The target is an HPt domain-containing protein from Rhodocyclales.

Target sequence: MLDQPMLWWQAVGLFVEHFADWELAWRESAGDHAQEQKKVHALRSAAANVGATALVEAAAALEDQLLKCQAGQATSVQESLRQDLRASFRQTWLSAEEALKVSKPDPEGRV

Starting nanobody, numbered sequentially along its chain: DVQLVESGGGLVQPGGSLRLSCAASESFFGFKKMAWYRQGPGEQRELVAVIFEDDYTLYADSVKGRFTISRDNAKNMVYLLMSNLRPEDTAVYYCNRNINGPWGQGTQVTVSS

This is the structural model for those sequences.
């Protein structure tokens, strides 16, 4: 199948490889808004590369709140934003691994 | 070094059940996401089920309602209870934290009449 974008398949592969433990690292950043914002920003960028629009939106909402906290414009992050991001990340990660399954590379395709 | 040892596979008739087990060292399971994968003949490995650090679970669409992932942190075990097995479930099953390995030997499940 030559009609699939090769950059998209590379981005999905990198997402699965690099973000498998992202949720643990993100949870370990709790209590440090600057470190949490860094983790969320990395996820937001990776989500954009794989076209995961819902995940981009959830990450953007949390990142905005974290930046407001750092600027003194909010006192805390709404936990619902974290719950939404966690759910969206988990669904996106599952979908990304399923998408890699439907890739049909040909080097050992005779089996 | 953490090693993952899968067991519990076998030959079973369509509609049957099996429980797979995955054993690892304590340092591998504590507060980490774990998953079951499978690789059928001529196929790439695919995610079957995942259990997250807070015991939340997700399943591939092909196994929803038939398979249950669970774990017992006191025993450093992860399990996959498979019910209503179909020939399409025939595969070598592996446990791991993501699809990129490293992989153990796996356990063969064969569903055939």
């Amino acid at each position: 199948m030559l009609d699939q974008p090769m950059l998209w398949w590379q981005a999905v592969g990198l997402f699965v490889e690099h973000f498998a433990d992202w949720e643990l690292a993100w949870r370990e950043s709790a209590g440090d808004h600057a470190q949490e914002q860094k983790k969320v920003h990395a996820l937001r960028s990776a989500a954009a590369n794989v076209g995961a629009t819902a995940l981009v939106e959830a990450a953007a909402a949390l990142e905005d709140q974290l930046l407001k906290c750092q600027a003194g414009q909010a006192t805390s992050v709404q936990e619902s934003l974290r719950q939404d991001l966690r759910a969206s990340f988990r669904q996106t990660w599952l979908s990304a691994e399923e998408a890699l399954k439907v890739s049909k590379p040909d080097p050992e395709g005779r089996v | 070094d953490v090693q993952l040892v899968e067991s519990g596979g076998g030959l079973v008739q369509p509609g049957g059940s099996l429980r797979l087990s995955c054993a690892a060292s304590e340092s591998f399971f504590g507060f980490k996401k774990m998953a079951w994968y499978r690789q059928g003949p001529g196929e790439q490995r695919e995610l079957v089920a995942v259990i997250f650090e807070d015991d939340y679970t997700l399943y591939a669409d092909s196994v929803k309602g038939r398979f249950t992932i669970s774990r017992d942190n006191a025993k450093n075990m992860v399990y996959l209870l498979m019910s209503n097995l179909r020939p399409e479930d025939t595969a070598v099953y592996y446990c791991n934290r993501n699809i990129n390995g490293p992989w153990g030997q796996g356990t063969q499940v064969t569903v055939s009449s």

All structures here are computed, and every effect on binding is a prediction rather than a measurement.

The first mutant combines F52D in the nanobody's CDR2 loop with N100K in CDR3, trading an aromatic ring for an acid and a neutral amide for a base. The starting design has no reliable placement on the target, so none of its residues has known partners. Predicted binding is reduced. The mutant is no more clearly placed, and the effects of the two substitutions cannot be separated.

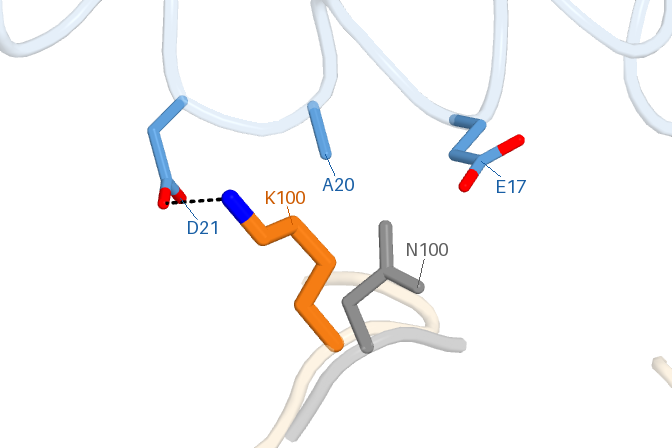
N100K, with the old binder laid onto the new pose, showing the old side chain in gray, the new one in orange and target Glu17, Ala20 and Asp21 in blue. Throughout, dashed lines are the polar contacts of just the one model drawn; only those that persist from model to model count as bonds in the text.

Y56E, again made in the starting design, replaces a CDR2 tyrosine with negatively charged glutamate. Predicted binding is essentially unchanged. The binding mode remains uncertain, with no evident preference for ring or acid, and the tyrosine stays.

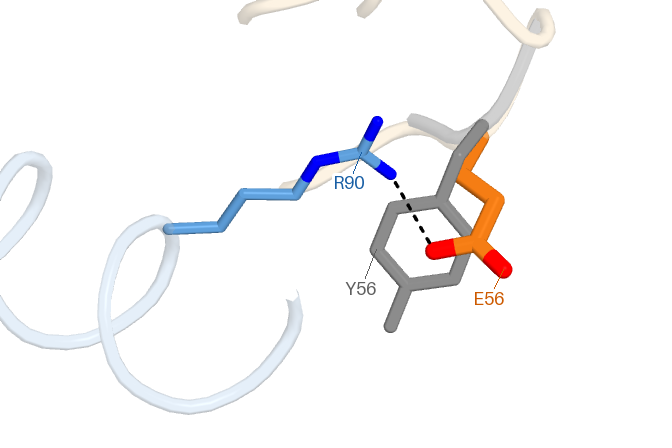
Y56E beside target Arg90.

D54E lengthens an acidic CDR2 side chain by one methylene group. This reduces predicted binding. Since the charge is preserved, reach or local loop geometry may matter, although there are no dependable contacts to confirm it.

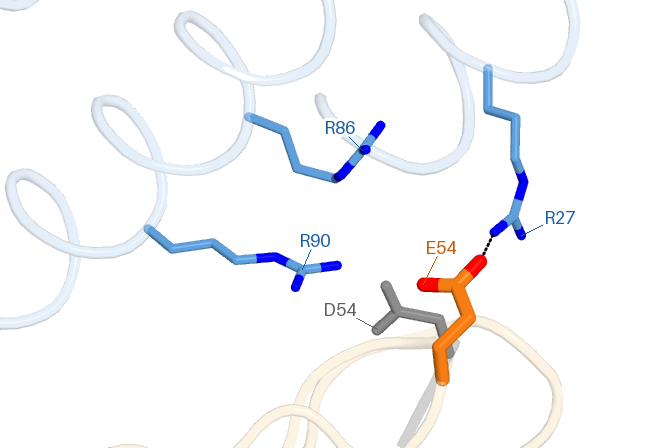
D54E with target Arg27, Arg86 and Arg90.

In CDR1, G30R puts a long, positively charged side chain where there was none. The mutant leaves predicted binding about the same. It gains no defined position on the target and is not carried forward.

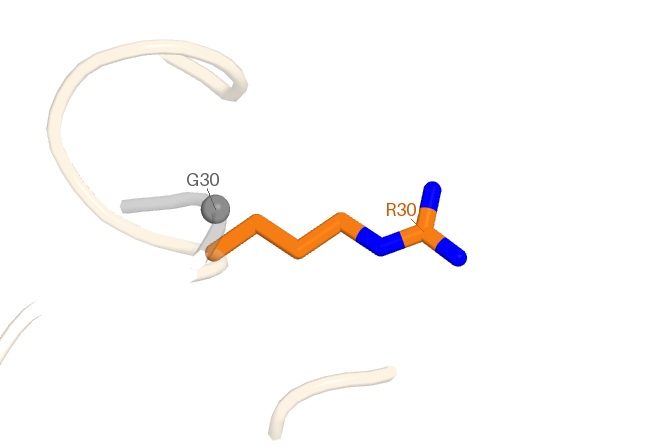
G30R, with no target residue near enough to be drawn.

K32M removes a positive charge from CDR1 while keeping a long, flexible side chain. There is little change in predicted binding. The charge seems dispensable in this poorly defined complex, but methionine offers no advantage and the lysine is retained.

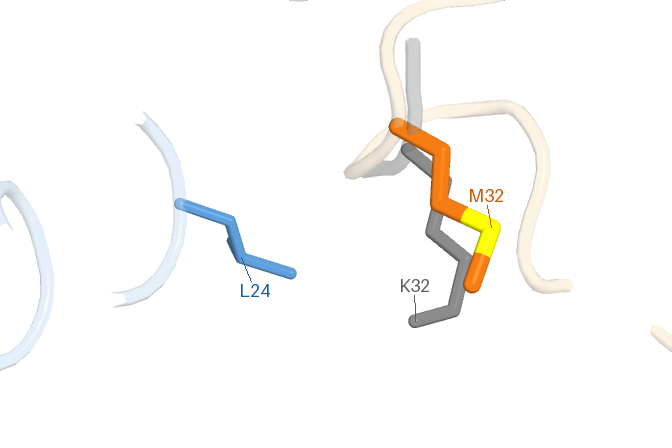
K32M near target Leu24.

F52Y adds a hydroxyl to the CDR2 phenylalanine, while N100G removes a CDR3 side chain. Together they reduce predicted binding. A more polar ring or a looser loop could be responsible, and the uncertain structure does not distinguish between them.

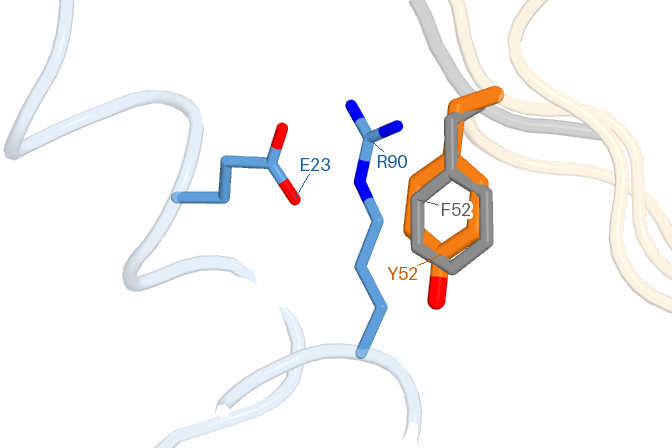
F52Y with target Glu23 and Arg90.

The next mutant neutralizes a CDR2 acid with E53Q and constrains the CDR3 backbone with N100P. Relative to the starting design, predicted binding is reduced. No trustworthy interface emerges, and this comparison alone assigns the loss to neither substitution.

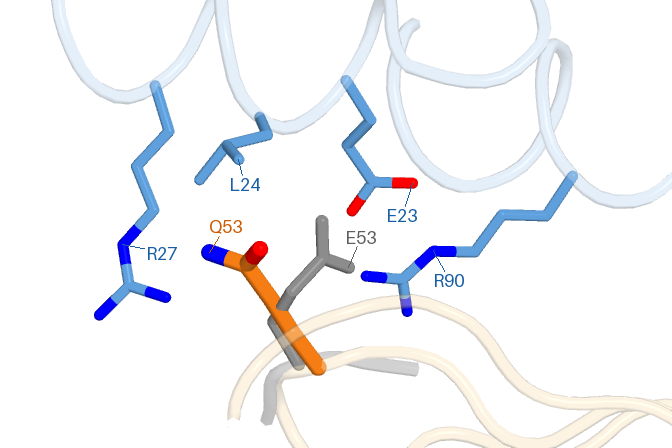
E53Q among target Glu23, Leu24, Arg27 and Arg90.

K33A cuts a CDR1 lysine back to a methyl group. The result is reduced predicted binding. The lysine's length, its charged tip or both presumably contribute, though no partner can be identified in this background.

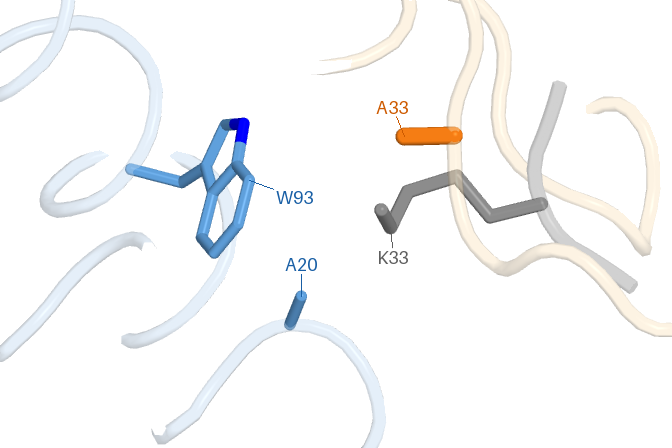
K33A beside target Ala20 and Trp93.

I99L moves the branch point of a hydrophobic CDR3 side chain without altering its size. Predicted binding is reduced. This suggests sensitivity to shape or backbone preference, but the contacts are too uncertain to explain it.

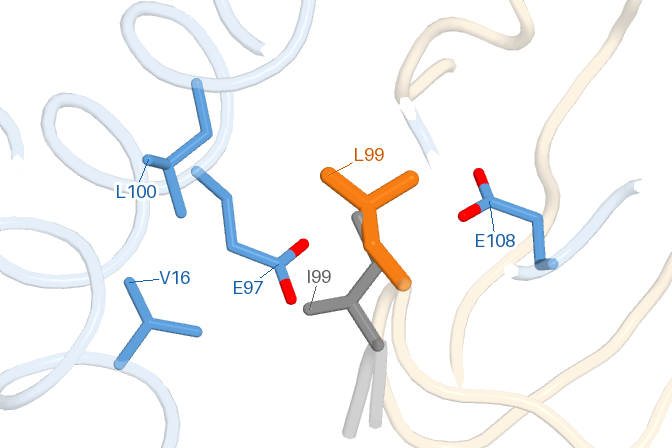
I99L with target Val16, Glu97, Leu100 and Glu108.

K33G removes the CDR1 lysine side chain entirely and is paired with F52Y in CDR2. The pair reduces predicted binding, and the nanobody still lacks a settled orientation. The result agrees with that of K33A, although the tyrosine may also play a part.

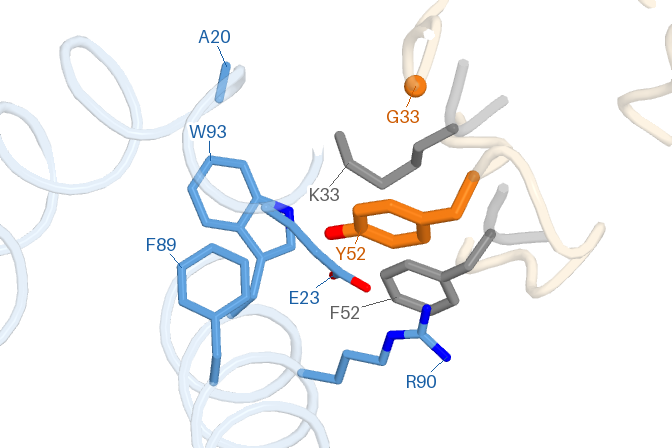
F52Y and K33G with target Ala20, Glu23, Phe89, Arg90 and Trp93.

F31E and F52Q exchange phenylalanines in CDR1 and CDR2 for an acid and an amide. Predicted binding is reduced, so the starting sequence remains the best design so far. Lost aromatic packing is one possible cause, but there is no reliable structure to locate the effect.

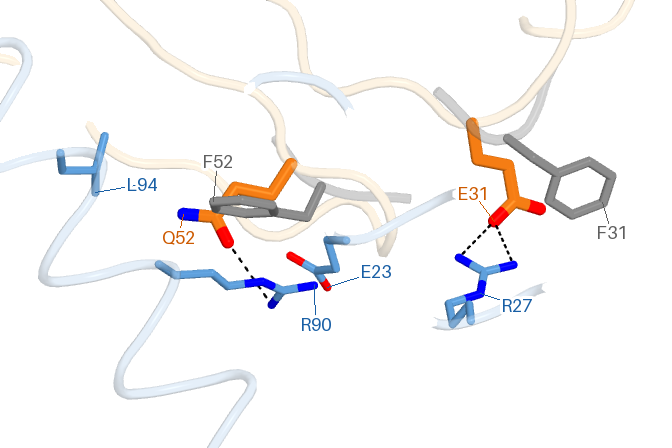
F52Q and F31E with target Glu23, Arg27, Arg90 and Leu94.

N98K replaces a short CDR3 amide, whose partners are unknown, with a longer, positively charged side chain. Predicted binding is improved, and this mutant becomes the best design so far. The nanobody now takes up a defined position, with its Lys98 forming a salt bridge to target Glu17 and lying against Glu17, Ala20 and Trp93. Lysine probably suits this site because its hydrocarbon stem can cover nonpolar surface while its amino group reaches the neighboring acid.

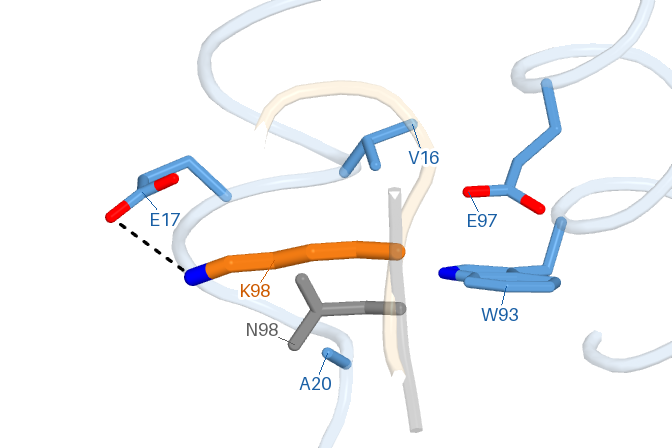
N98K among target Val16, Glu17, Ala20, Trp93 and Glu97.

With N98K in place, N100P is made on its own. The CDR3 asparagine it replaces donates a hydrogen bond to the backbone of target Gly13. Predicted binding is reduced, and the nanobody's placement becomes uncertain again. Proline cannot donate that bond and also restricts the loop. A preference for asparagine would fit the earlier mutants carrying lysine, glycine or proline here, although each had a second substitution.

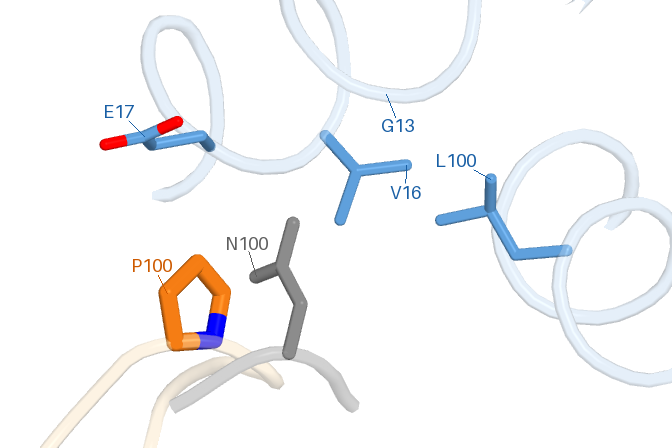
N100P with target Gly13, Val16, Glu17 and Leu100.

D54N and R97A, also on the N98K background, each remove a charge. Before the change, Asp54 in CDR2 forms a salt bridge with target Arg90, and Arg97 in CDR3 pairs with target Asp21. Predicted binding is greatly reduced, and no convincing binding mode remains. Neither asparagine nor alanine can form an ion pair, so lost charge complementarity is the likely cause, though each substitution's share is unknown.

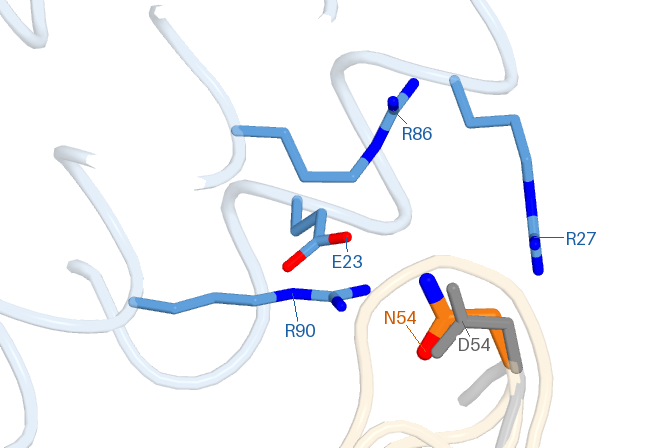
D54N laid onto the earlier design's pose, with target Glu23, Arg27, Arg86 and Arg90.

F31S in CDR1 is combined with L58I in CDR2. In the best design so far, Phe31 has no persistent contact with the target, while Leu58 rests against target Arg90 and Leu94. Predicted binding is greatly improved, and both substitutions are carried forward with N98K.

The new Ser31 only grazes target Leu24 and Arg27, and Ile58 keeps the contact with Leu94 but not Arg90. Elsewhere, nanobody Glu53 now meets target Leu24 and hydrogen-bonds through its backbone to Arg27, while nanobody Lys98 extends its packing to target Val16. Framework Glu46 loses its packing and salt bridge with target Lys101. The gain may therefore come from a resettling of the interface more than from either new side chain's own contacts, and neither substitution can be credited alone.

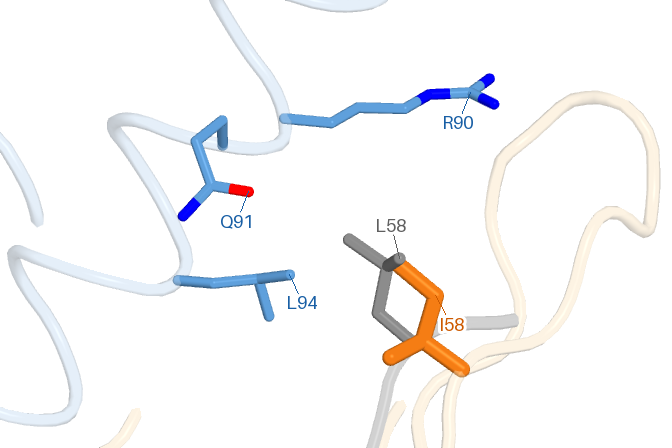
L58I beside target Arg90, Gln91 and Leu94.

E53W introduces a large aromatic ring into CDR2. Besides its backbone bond to target Arg27, the original glutamate touches target Leu24 and Glu23, bringing like charges close together. Predicted binding is effectively unchanged, and the glutamate is kept.

Trp53 hydrogen-bonds to target Glu23 and lies against Glu23 and Arg27, but gives up the Leu24 contact and the backbone bond. Nanobody Lys33 and Tyr56 gain packing against target Ala20 and Arg90, respectively, and the bridge from Glu46 to target Lys101 returns. Gains and losses plausibly cancel, so relieving an apparent repulsion need not improve the design as a whole.

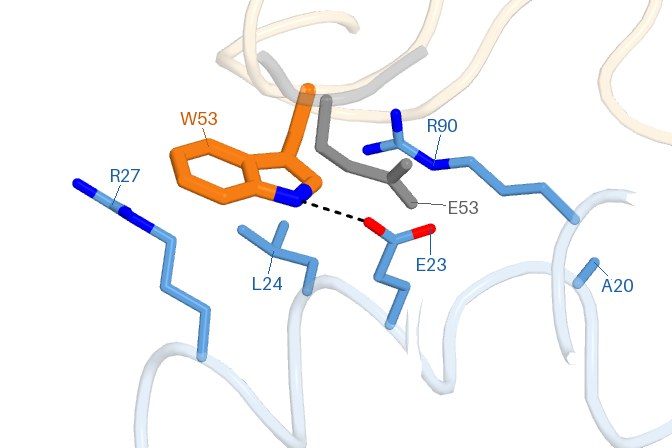
E53W among target Ala20, Glu23, Leu24, Arg27 and Arg90.

R97K exchanges one base for another in CDR3, where the arginine forms a salt bridge with target Asp21. The substitution improves predicted binding and joins the best design so far. Lys97 preserves the bridge and also fits against target Ala20 and Asp21. Its compact amino group may let the side chain settle closer to the helix than arginine's broad guanidinium group allows.

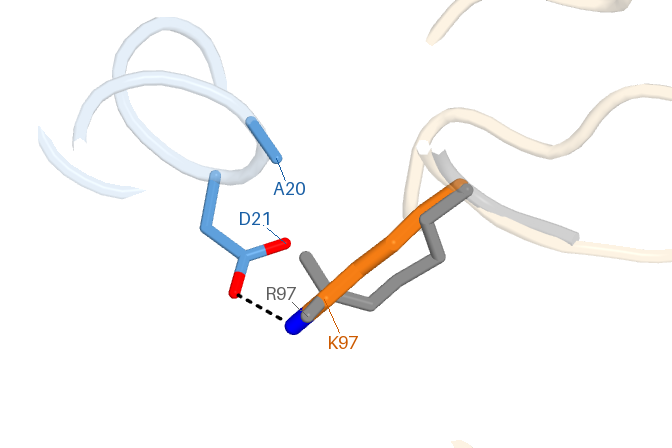
R97K beside target Ala20 and Asp21.

K33N places a short, neutral amide in CDR1. The lysine it replaces lies against target Trp93 and donates a hydrogen bond to the backbone of target Ala20. Predicted binding is sharply reduced, and the mutant can no longer be placed reliably. Asparagine is probably too short to cover the ring and reach the backbone at once. The same need for a long side chain would fit K33A and the double mutant containing K33G.

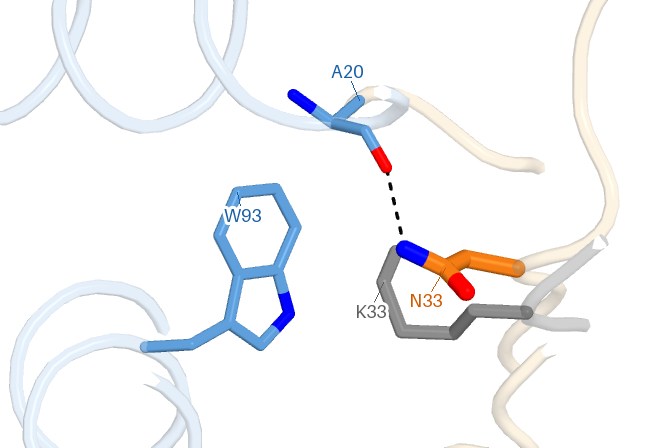
K33N with target Ala20 and Trp93.

The best design overall carries F31S, L58I, R97K and N98K. Its predicted binding is greatly improved over the start, and its interface is modeled with moderate confidence.

Final sequence: DVQLVESGGGLVQPGGSLRLSCAASESFFGSKKMAWYRQGPGEQRELVAVIFEDDYTIYADSVKGRFTISRDNAKNMVYLLMSNLRPEDTAVYYCNKKINGPWGQGTQVTVSS

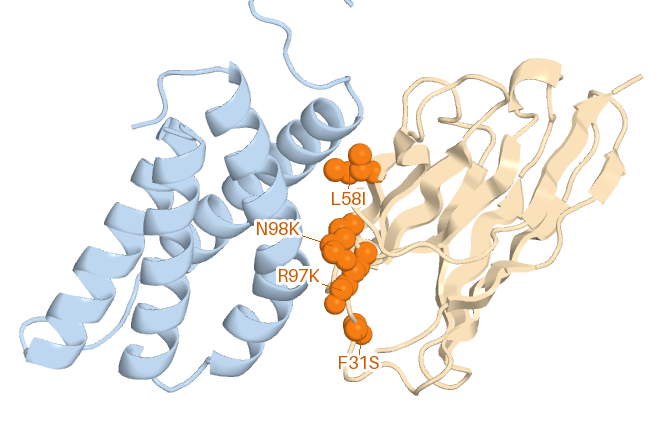
The final complex, with the target in pale blue, the nanobody in pale orange and the side chains that differ from the start as orange spheres.

The predictions favor a binder that brings long, positively charged side chains to the target's acidic helix and the nonpolar surface beside it. Nanobody Lys98 pairs with target Glu17 while covering Val16, Ala20 and Trp93. Lys97, preferred over arginine, pairs with target Asp21, and Lys33 spans target Trp93 and the Ala20 backbone. Lys32 also pairs with target Asp21, although methionine is tolerated there in the starting design. In CDR2 the charges are reversed, with the short acid Asp54 meeting target Arg90.

Hydrophobic and polar contacts surround these ion pairs. Nanobody Phe52 lies against target Arg90, and Ile58 against target Leu94. Ile99 touches target Glu97, Leu100 and Lys101 and bonds through its backbone to Glu97, while the amide of Asn100 bonds to the backbone of target Gly13. From the framework, Tyr37 hydrogen-bonds to target Glu97, and Gln44 to target Ser103 and the Lys101 backbone, though neither is tested by substitution. Nanobody position 53 accepts glutamate or tryptophan, and Ser31 and Ile58 are supported only as a pair.

On the nanobody, the predictions argue against shortening Lys33, lengthening Asp54, exchanging Ile99 for leucine, placing proline at position 100 or neutralizing positions 54 and 97 together. Keeping Phe52 also appears prudent, although it is only ever replaced alongside another residue. The favored side chains match the local charge and have the length and shape to lie along the neighboring helical surface.